Mutating a nanobody against a diguanylate cyclase

The target is a diguanylate cyclase from Bilophila wadsworthia.

Target sequence: MTGLQRDTLTRRLRLAHRDLKRRAEHDGLTGLLTRNALVRRLKPVLAGERAFFLGIMDIDDFRGINDTFGHSAGDVVLRRMGAVLQEQLGDADMASRIGGGEFVFVMPGIVGKESAESLLPRICAASFTHEDVPCPISVSIGFAAFPNDGAAFEVLHKEAGKALYHAKRQGKRQCAFYGELPEPCPAP

Starting nanobody, numbered sequentially along the chain: DVQLVESGGGLVQAGGSLGLSCAASGTISSKNIMGWYRQAPGKQREMVATSASNGYTKYADSAKGRFTISRDNAKNTVYLQMNSLKPEDTAVYYCNYFYLSSEEILRFYWGQGTQVTVSS

Predicted structure:
């Protein structure tokens, strides 16, 4: 094997390894990042000083869709939600499906509550409607703010989950913010 | 395609009752969710009640205890009985038909809407 052939093979192996790594970093159903890939990409962001919201989005009544239409229908909904999230996210943003009908996302540079809240109607409008006709499928979103609500992913994720639970208890199809909950989260 | 024909809207005094009906025709799926949504001026359309073809029903908190959804699968018709009506129930009420097509495409259809006005 010549030095040129060895160099070519080395480049091919590196490209194949990078492609395999990228495939392992993405959810096969939605094309979004895996949970582990998102956590890994968040490490340098959490080490920085740029504020952002961490959001957890859940498809309202996802079990009812599966029970009525079967799991393949649930998969159609999940694929559509993943595609809509990718469409709504910029290059610096990231999203992952963490299980069932739940998605986690980070949008660096979102300034203020109103910008974060606008995501919910955009997702609903883009998912299953054409033009201005409302979608009968809805989502609920819980938000936690870095760094005001915490500095670690696990803390922010837990806090956003509590905000999500509040949004669902208040009637679903809405957002809630951890820092605005009526009672601070008690220690587990 | 599915066509939805709504009926039963109107003017009623607070505390009164009103029944809505919605019949679906056209390309009917045996697996579907039919329901009632409402939209007040300047507000987003919100779910009121849904009835799945498998018998599962769901109510908004604002409707629970006052409204009853029912369906007749043979007629592809859903009904909403509204009791103890309040002025805040004033809205245009829309029938919705939701199903997964044989091509695995989610499809939904809306009726034209029927006005419900509850005077104080």

All structures and binding effects here are computed from models of the complex, not measured.

Problem: Is predicted binding increased, decreased or unchanged by mutating the nanobody's Asn32 to Tyr?

Solution: Essentially unchanged. Either side chain at this CDR1 position only grazes the target's Thr68 and Phe69, so the starting design remains the baseline.

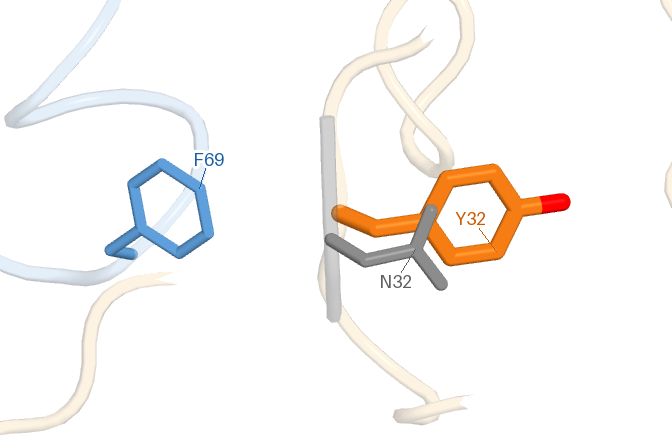
Asn32 to Tyr beside target Phe69, with the old side chain gray, the new one orange and the target blue. The close-ups each come from a single predicted structure, whose polar contacts are dashed; the text follows the consensus of the predictions, so the two can differ.

Problem: Would a candidate with Phe108 to Asn in CDR3 bind more weakly than the baseline, or more strongly?

Solution: Far more weakly, the models predict. Phe108 rests against the target's Phe128, Thr129, Cys135 and Pro136, while the mutant finds no reliable binding position. A small polar amide probably cannot cover this largely nonpolar loop.

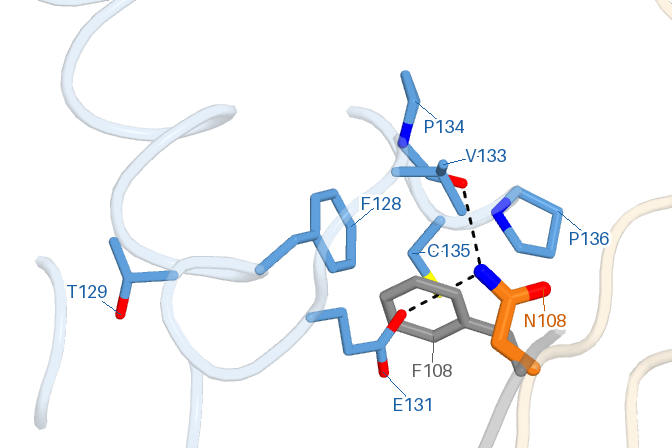
Phe108 to Asn near target Phe128, Cys135 and Pro136.

Problem: Do Phe98 to Arg and Glu104 to Ile, both in CDR3, make binding tighter, looser or the same?

Solution: Much looser, by prediction. Phe98 touches the target's Phe69, Pro136 and Ile137, whereas Glu104 hardly reaches the surface. The mutant cannot be placed with confidence. A charge among hydrophobic residues is the likely problem, though the pair does not isolate it.

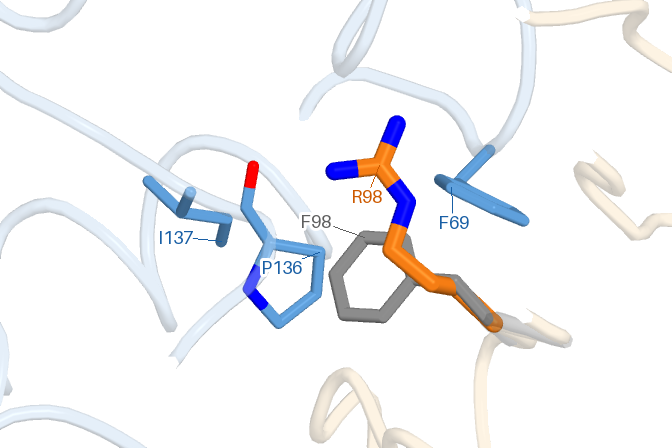
Phe98 to Arg, overlaid on the earlier pose, with target Phe69, Pro136 and Ile137.

Problem: Does Glu104 to Gln raise predicted binding, lower it or leave it alone?

Solution: It changes little. Glutamate skims the target's Val76 and Arg79, and glutamine is just as loosely placed by Ser72 and Val76.

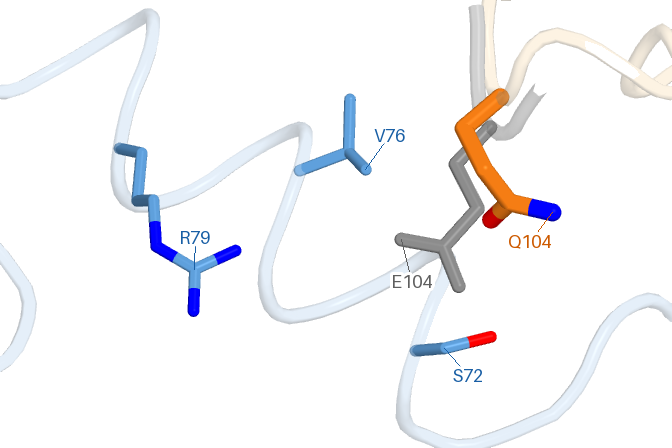
Glu104 to Gln near target Ser72, Val76 and Arg79.

Problem: Would Phe98 to Met give a weaker or a stronger binder?

Solution: Stronger, as modelled, and it becomes the baseline. Methionine meets the same target residues, Phe69, Pro136 and Ile137, so the contacts do not explain the gain. A flexible hydrophobic chain may simply fit better than a ring.

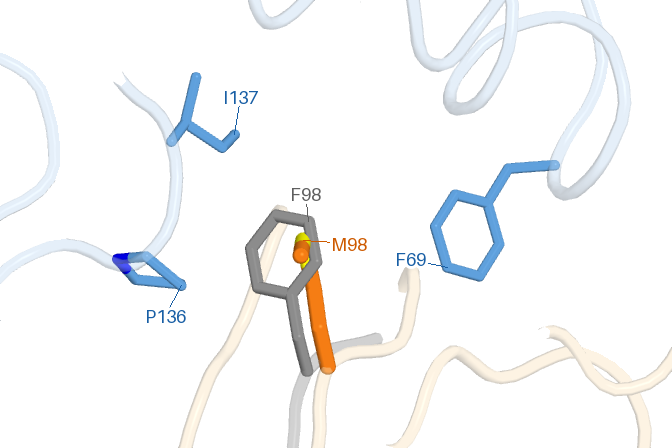
Phe98 to Met with target Phe69, Pro136 and Ile137.

Problem: What is the verdict on Leu100 to Phe with Phe108 to Trp: tighter, looser or the same?

Solution: Predicted tighter, and both CDR3 mutations are kept. Phe100 retains leucine's contacts with the target's Phe69 and Ala73 and adds Val76. Trp108 covers the same target loop as before, also reaching Pro134 and hydrogen bonding to its backbone. Either larger side chain could be responsible.

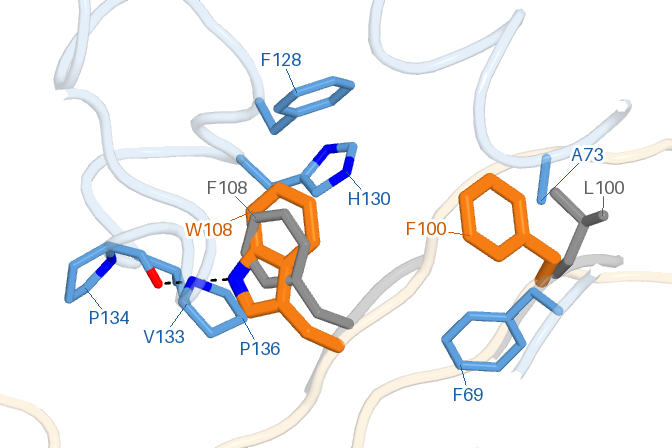
Leu100 to Phe and Phe108 to Trp with target Phe69, Ala73, Phe128 and Pro134.

Problem: Is binding increased, decreased or unchanged by Ala52 to Gly plus Lys58 to Asn in CDR2?

Solution: Increased in the models, so both join the baseline. Lys58 forms a salt bridge with the target's Asp61 but lies near its positive Lys172. Asn58 hydrogen bonds to that aspartate without the repulsion. Gly52 largely lets go of target Thr68, while the nanobody's Asn54 gains a hydrogen bond to it. Charge relief, a resettled loop or both may help.

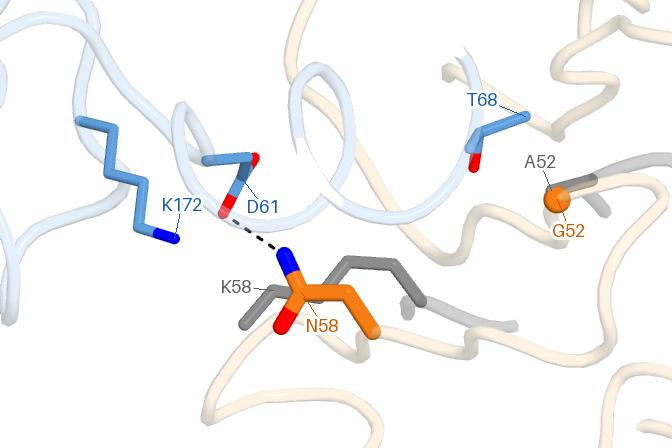
Ala52 to Gly and Lys58 to Asn with target Asp61, Thr68 and Lys172.

Problem: Would Glu104 to Asp with Trp108 to Ile weaken or strengthen binding?

Solution: Probably neither, as the predictions are roughly equal. Position 104 trades the salt bridge it now makes with target Arg79 for a hydrogen bond to Ser72 and contact with Val76. Ile108 loses the target's Phe128 and Pro134 but keeps Cys135 and Pro136 and adds Val133. Gains and losses may cancel, and neither mutation is kept.

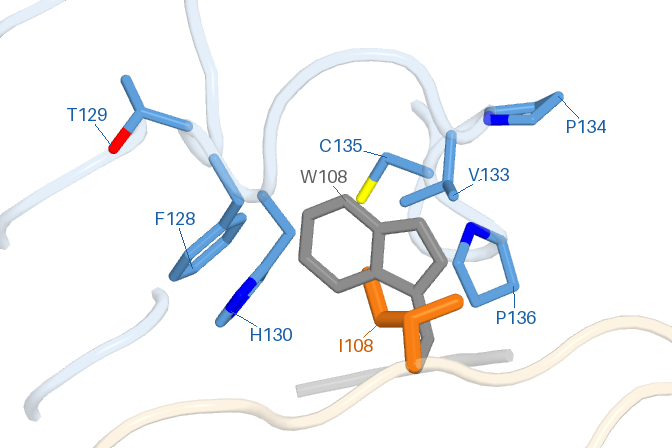
Trp108 to Ile along target Phe128, Val133, Cys135 and Pro136.

Problem: Tighter, looser or the same with Phe100 to Met?

Solution: Looser, as computed. Methionine still meets the target's Phe69 and Ala73 but misses Val76, and the nanobody's Glu104 loses its salt bridge too. A broad ring seems to cover this helical surface better.

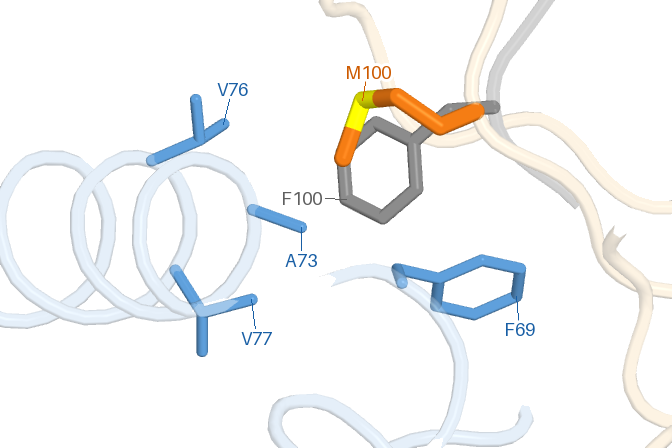
Phe100 to Met against target Phe69, Ala73 and Val76.

Problem: Does Asn54 to His in CDR2 increase binding, decrease it or leave it unchanged?

Solution: Predicted binding is about unchanged. Histidine gives up hydrogen bonds to the target's Thr68 and Asp67 backbone and only brushes Thr68, suggesting those bonds contribute little.

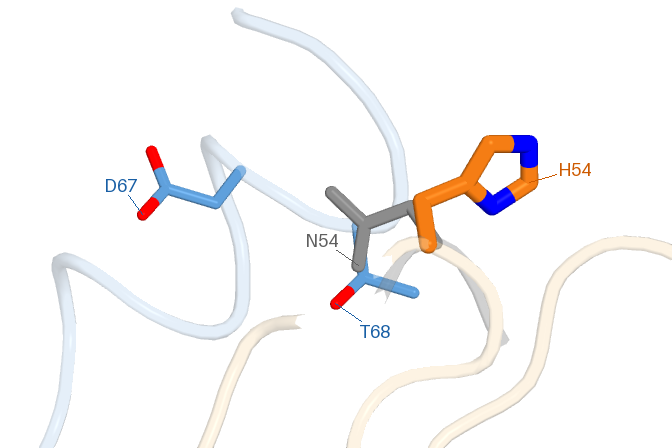
Asn54 to His beside target Asp67 and Thr68.

Problem: Would an Asn32 to Trp candidate be weaker or stronger than the baseline?

Solution: Roughly equal, by prediction. Even tryptophan stays at the fringe of the target's Thr68 and Phe69, as asparagine does.

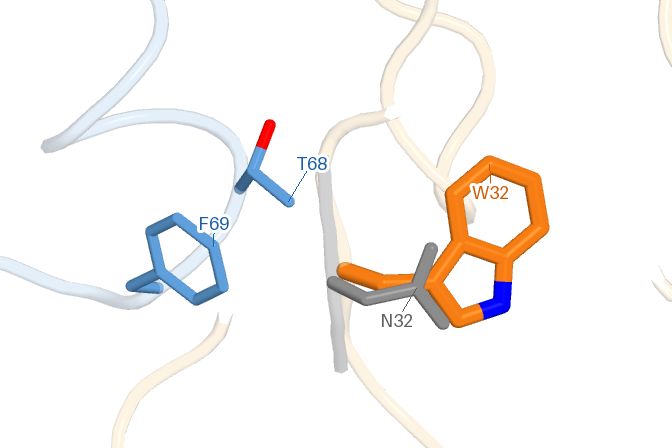
Asn32 to Trp near target Thr68 and Phe69.

Problem: What is the verdict on Tyr56 to Val with Phe100 to Val: tighter, looser or the same?

Solution: Much looser in the models. Tyr56, in CDR2, lies against the target's Arg63, Gly64 and Asp67, while valine there scarcely reaches Asp67. Val100 holds on to target Phe69 but loses Ala73 and Val76. Valine is probably too short to fill either spot, though the damage cannot be divided between the two mutations.

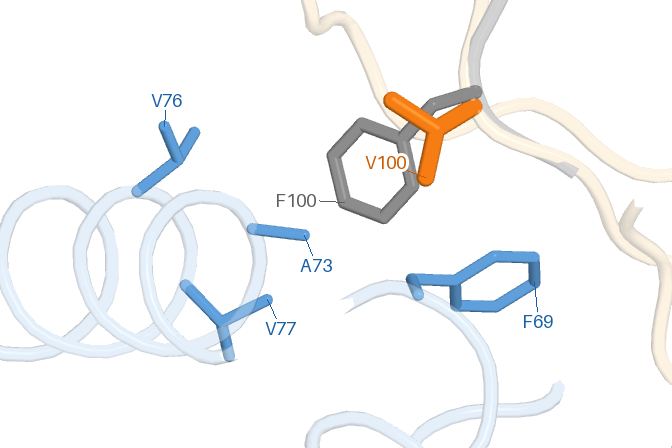
Phe100 to Val with target Phe69, Ala73 and Val76.

Problem: Is binding increased, decreased or unchanged after Ile33 to Ser in CDR1?

Solution: Modelled as about unchanged. Isoleucine sits on the target's Thr68 and Phe69. Serine keeps only Phe69, which the nanobody's Met98 now also reaches, perhaps compensating.

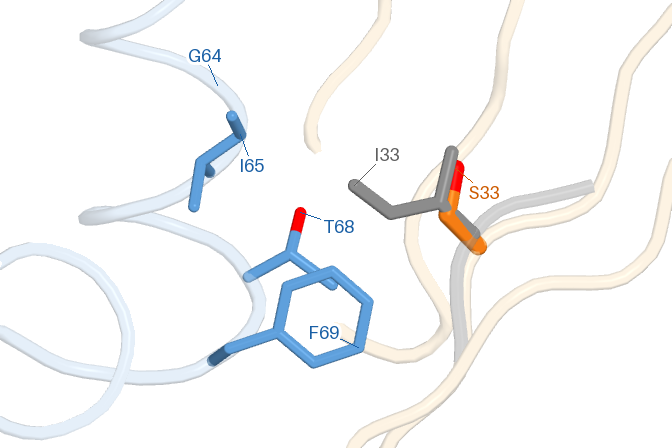
Ile33 to Ser near target Thr68 and Phe69.

Problem: Would a Trp108 to Lys candidate bind more weakly or more strongly?

Solution: Far more weakly, by prediction. Lysine keeps only target Cys135, giving up Phe128, Pro136 and the packing and hydrogen bond at Pro134. The nanobody's Tyr37, Asn96 and Met98 lose their hold on Pro136 as well. Like asparagine earlier, a charged chain seems poorly matched to this nonpolar loop.

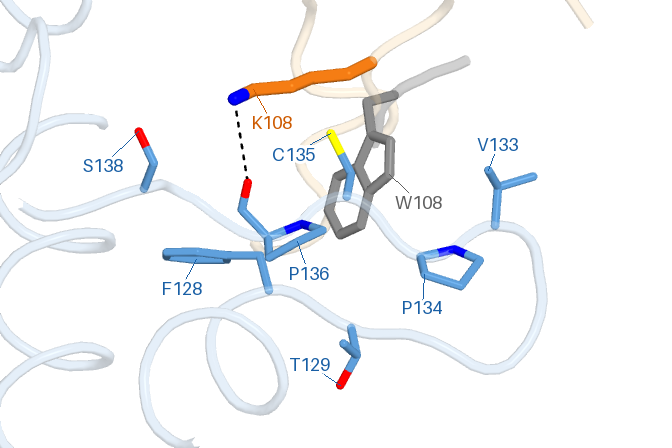
Trp108 to Lys along target Phe128, Pro134, Cys135 and Pro136.

Problem: Tighter, looser or the same with Glu103 to Trp and Trp108 to Met?

Solution: Predicted looser. Glu103, in CDR3, only skirts target Val76, and tryptophan there makes no lasting contact. Met108 retains the target's Phe128, Cys135 and Pro136 but loses Pro134 and its hydrogen bond. That loss may matter, but the Ile108 candidate tolerates it, so neither mutation can be singled out.

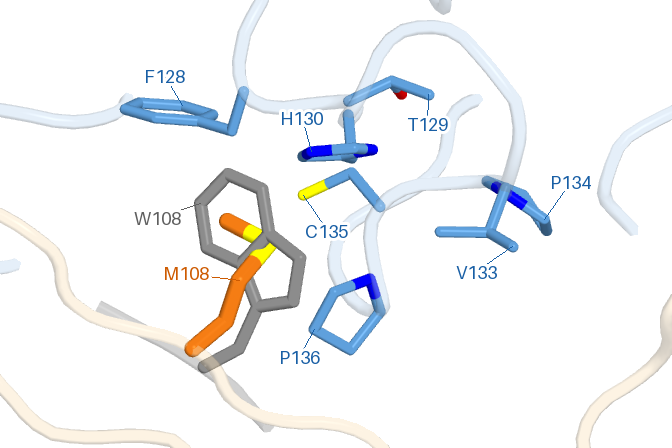
Trp108 to Met with target Phe128, Pro134, Cys135 and Pro136.

Problem: Does Asn96 to Ser in CDR3 increase binding, decrease it or leave it unchanged?

Solution: Computed binding is about unchanged. Asparagine leans on target Pro136 and the shorter serine hardly reaches it, so this contact appears dispensable.

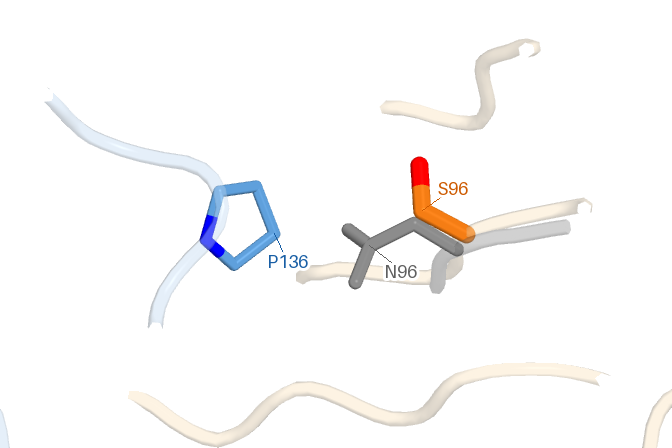
Asn96 to Ser beside target Pro136.

Problem: Would Glu104 to Leu give a weaker or a stronger binder than the baseline?

Solution: Stronger, the models suggest, and it becomes the new baseline. Leucine gives up the salt bridge to target Arg79 and settles against Ser72, Ala73 and Val76, while the nanobody's Trp108 picks up target Val133. Close contact with the helix may be worth more than the charge pair.

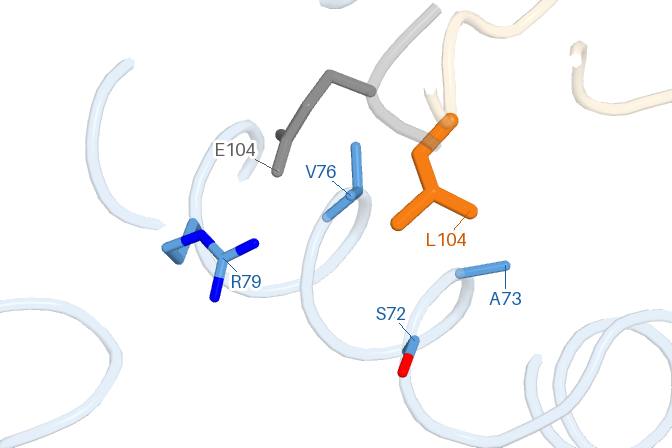
Glu104 to Leu with target Ser72, Ala73, Val76 and Arg79.

Problem: Does Leu104 to Asn make binding tighter, looser or the same?

Solution: About the same, as predicted, so leucine stays. Asparagine loses target Ala73 but still touches Val76 and hydrogen bonds to Ser72. Fitting against the helix seems to matter more here than being hydrophobic.

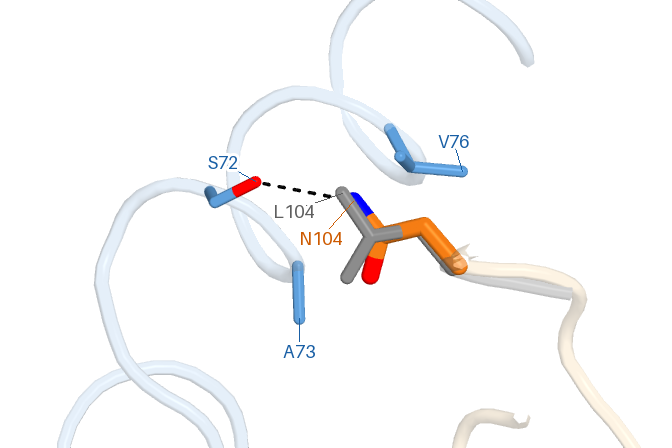
Leu104 to Asn with target Ser72, Ala73 and Val76.

The best design carries Ala52 to Gly, Lys58 to Asn, Phe98 to Met, Leu100 to Phe, Glu104 to Leu and Phe108 to Trp. Its interface is modelled with confidence, and it is predicted to bind far better than the starting nanobody.

Final sequence: DVQLVESGGGLVQAGGSLGLSCAASGTISSKNIMGWYRQAPGKQREMVATSGSNGYTNYADSAKGRFTISRDNAKNTVYLQMNSLKPEDTAVYYCNYMYFSSELILRWYWGQGTQVTVSS

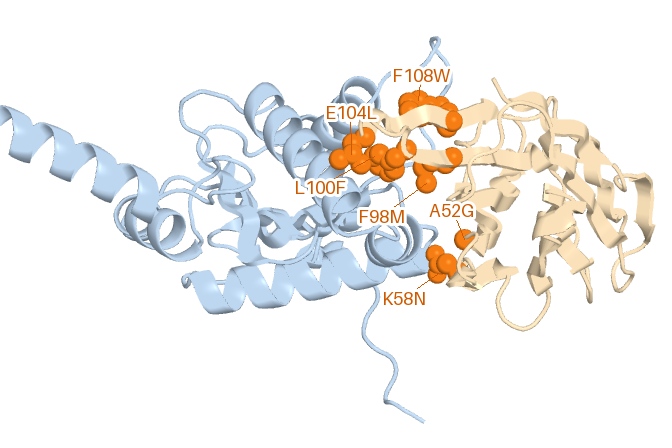
The whole final complex, with the target pale blue, the nanobody pale orange and the mutated side chains as orange spheres.

The predictions favor a binder whose CDR3 lays hydrophobic side chains across two parts of the target, the helical surface from Phe69 to Val76 and the loop from Phe128 to Ile137. Nanobody positions 98, 100 and 108 carry this interface. Position 98 does best with a flexible nonpolar methionine, position 100 with a phenylalanine ring that reaches target Val76, and position 108 with a bulky hydrophobic residue such as tryptophan. Position 104 benefits from a side chain that fits against the helix, whether leucine or asparagine. In CDR2, the models prefer Gly52 together with a neutral Asn58 facing the target's Asp61.

They argue against polar or charged residues at 108, against giving up the ring at 100, and probably against a charge at 98. Shortening Tyr56 is suspect, though never tested alone. Positions 32, 33, 54 and 96 tolerate the mutations tried, with no predicted gain.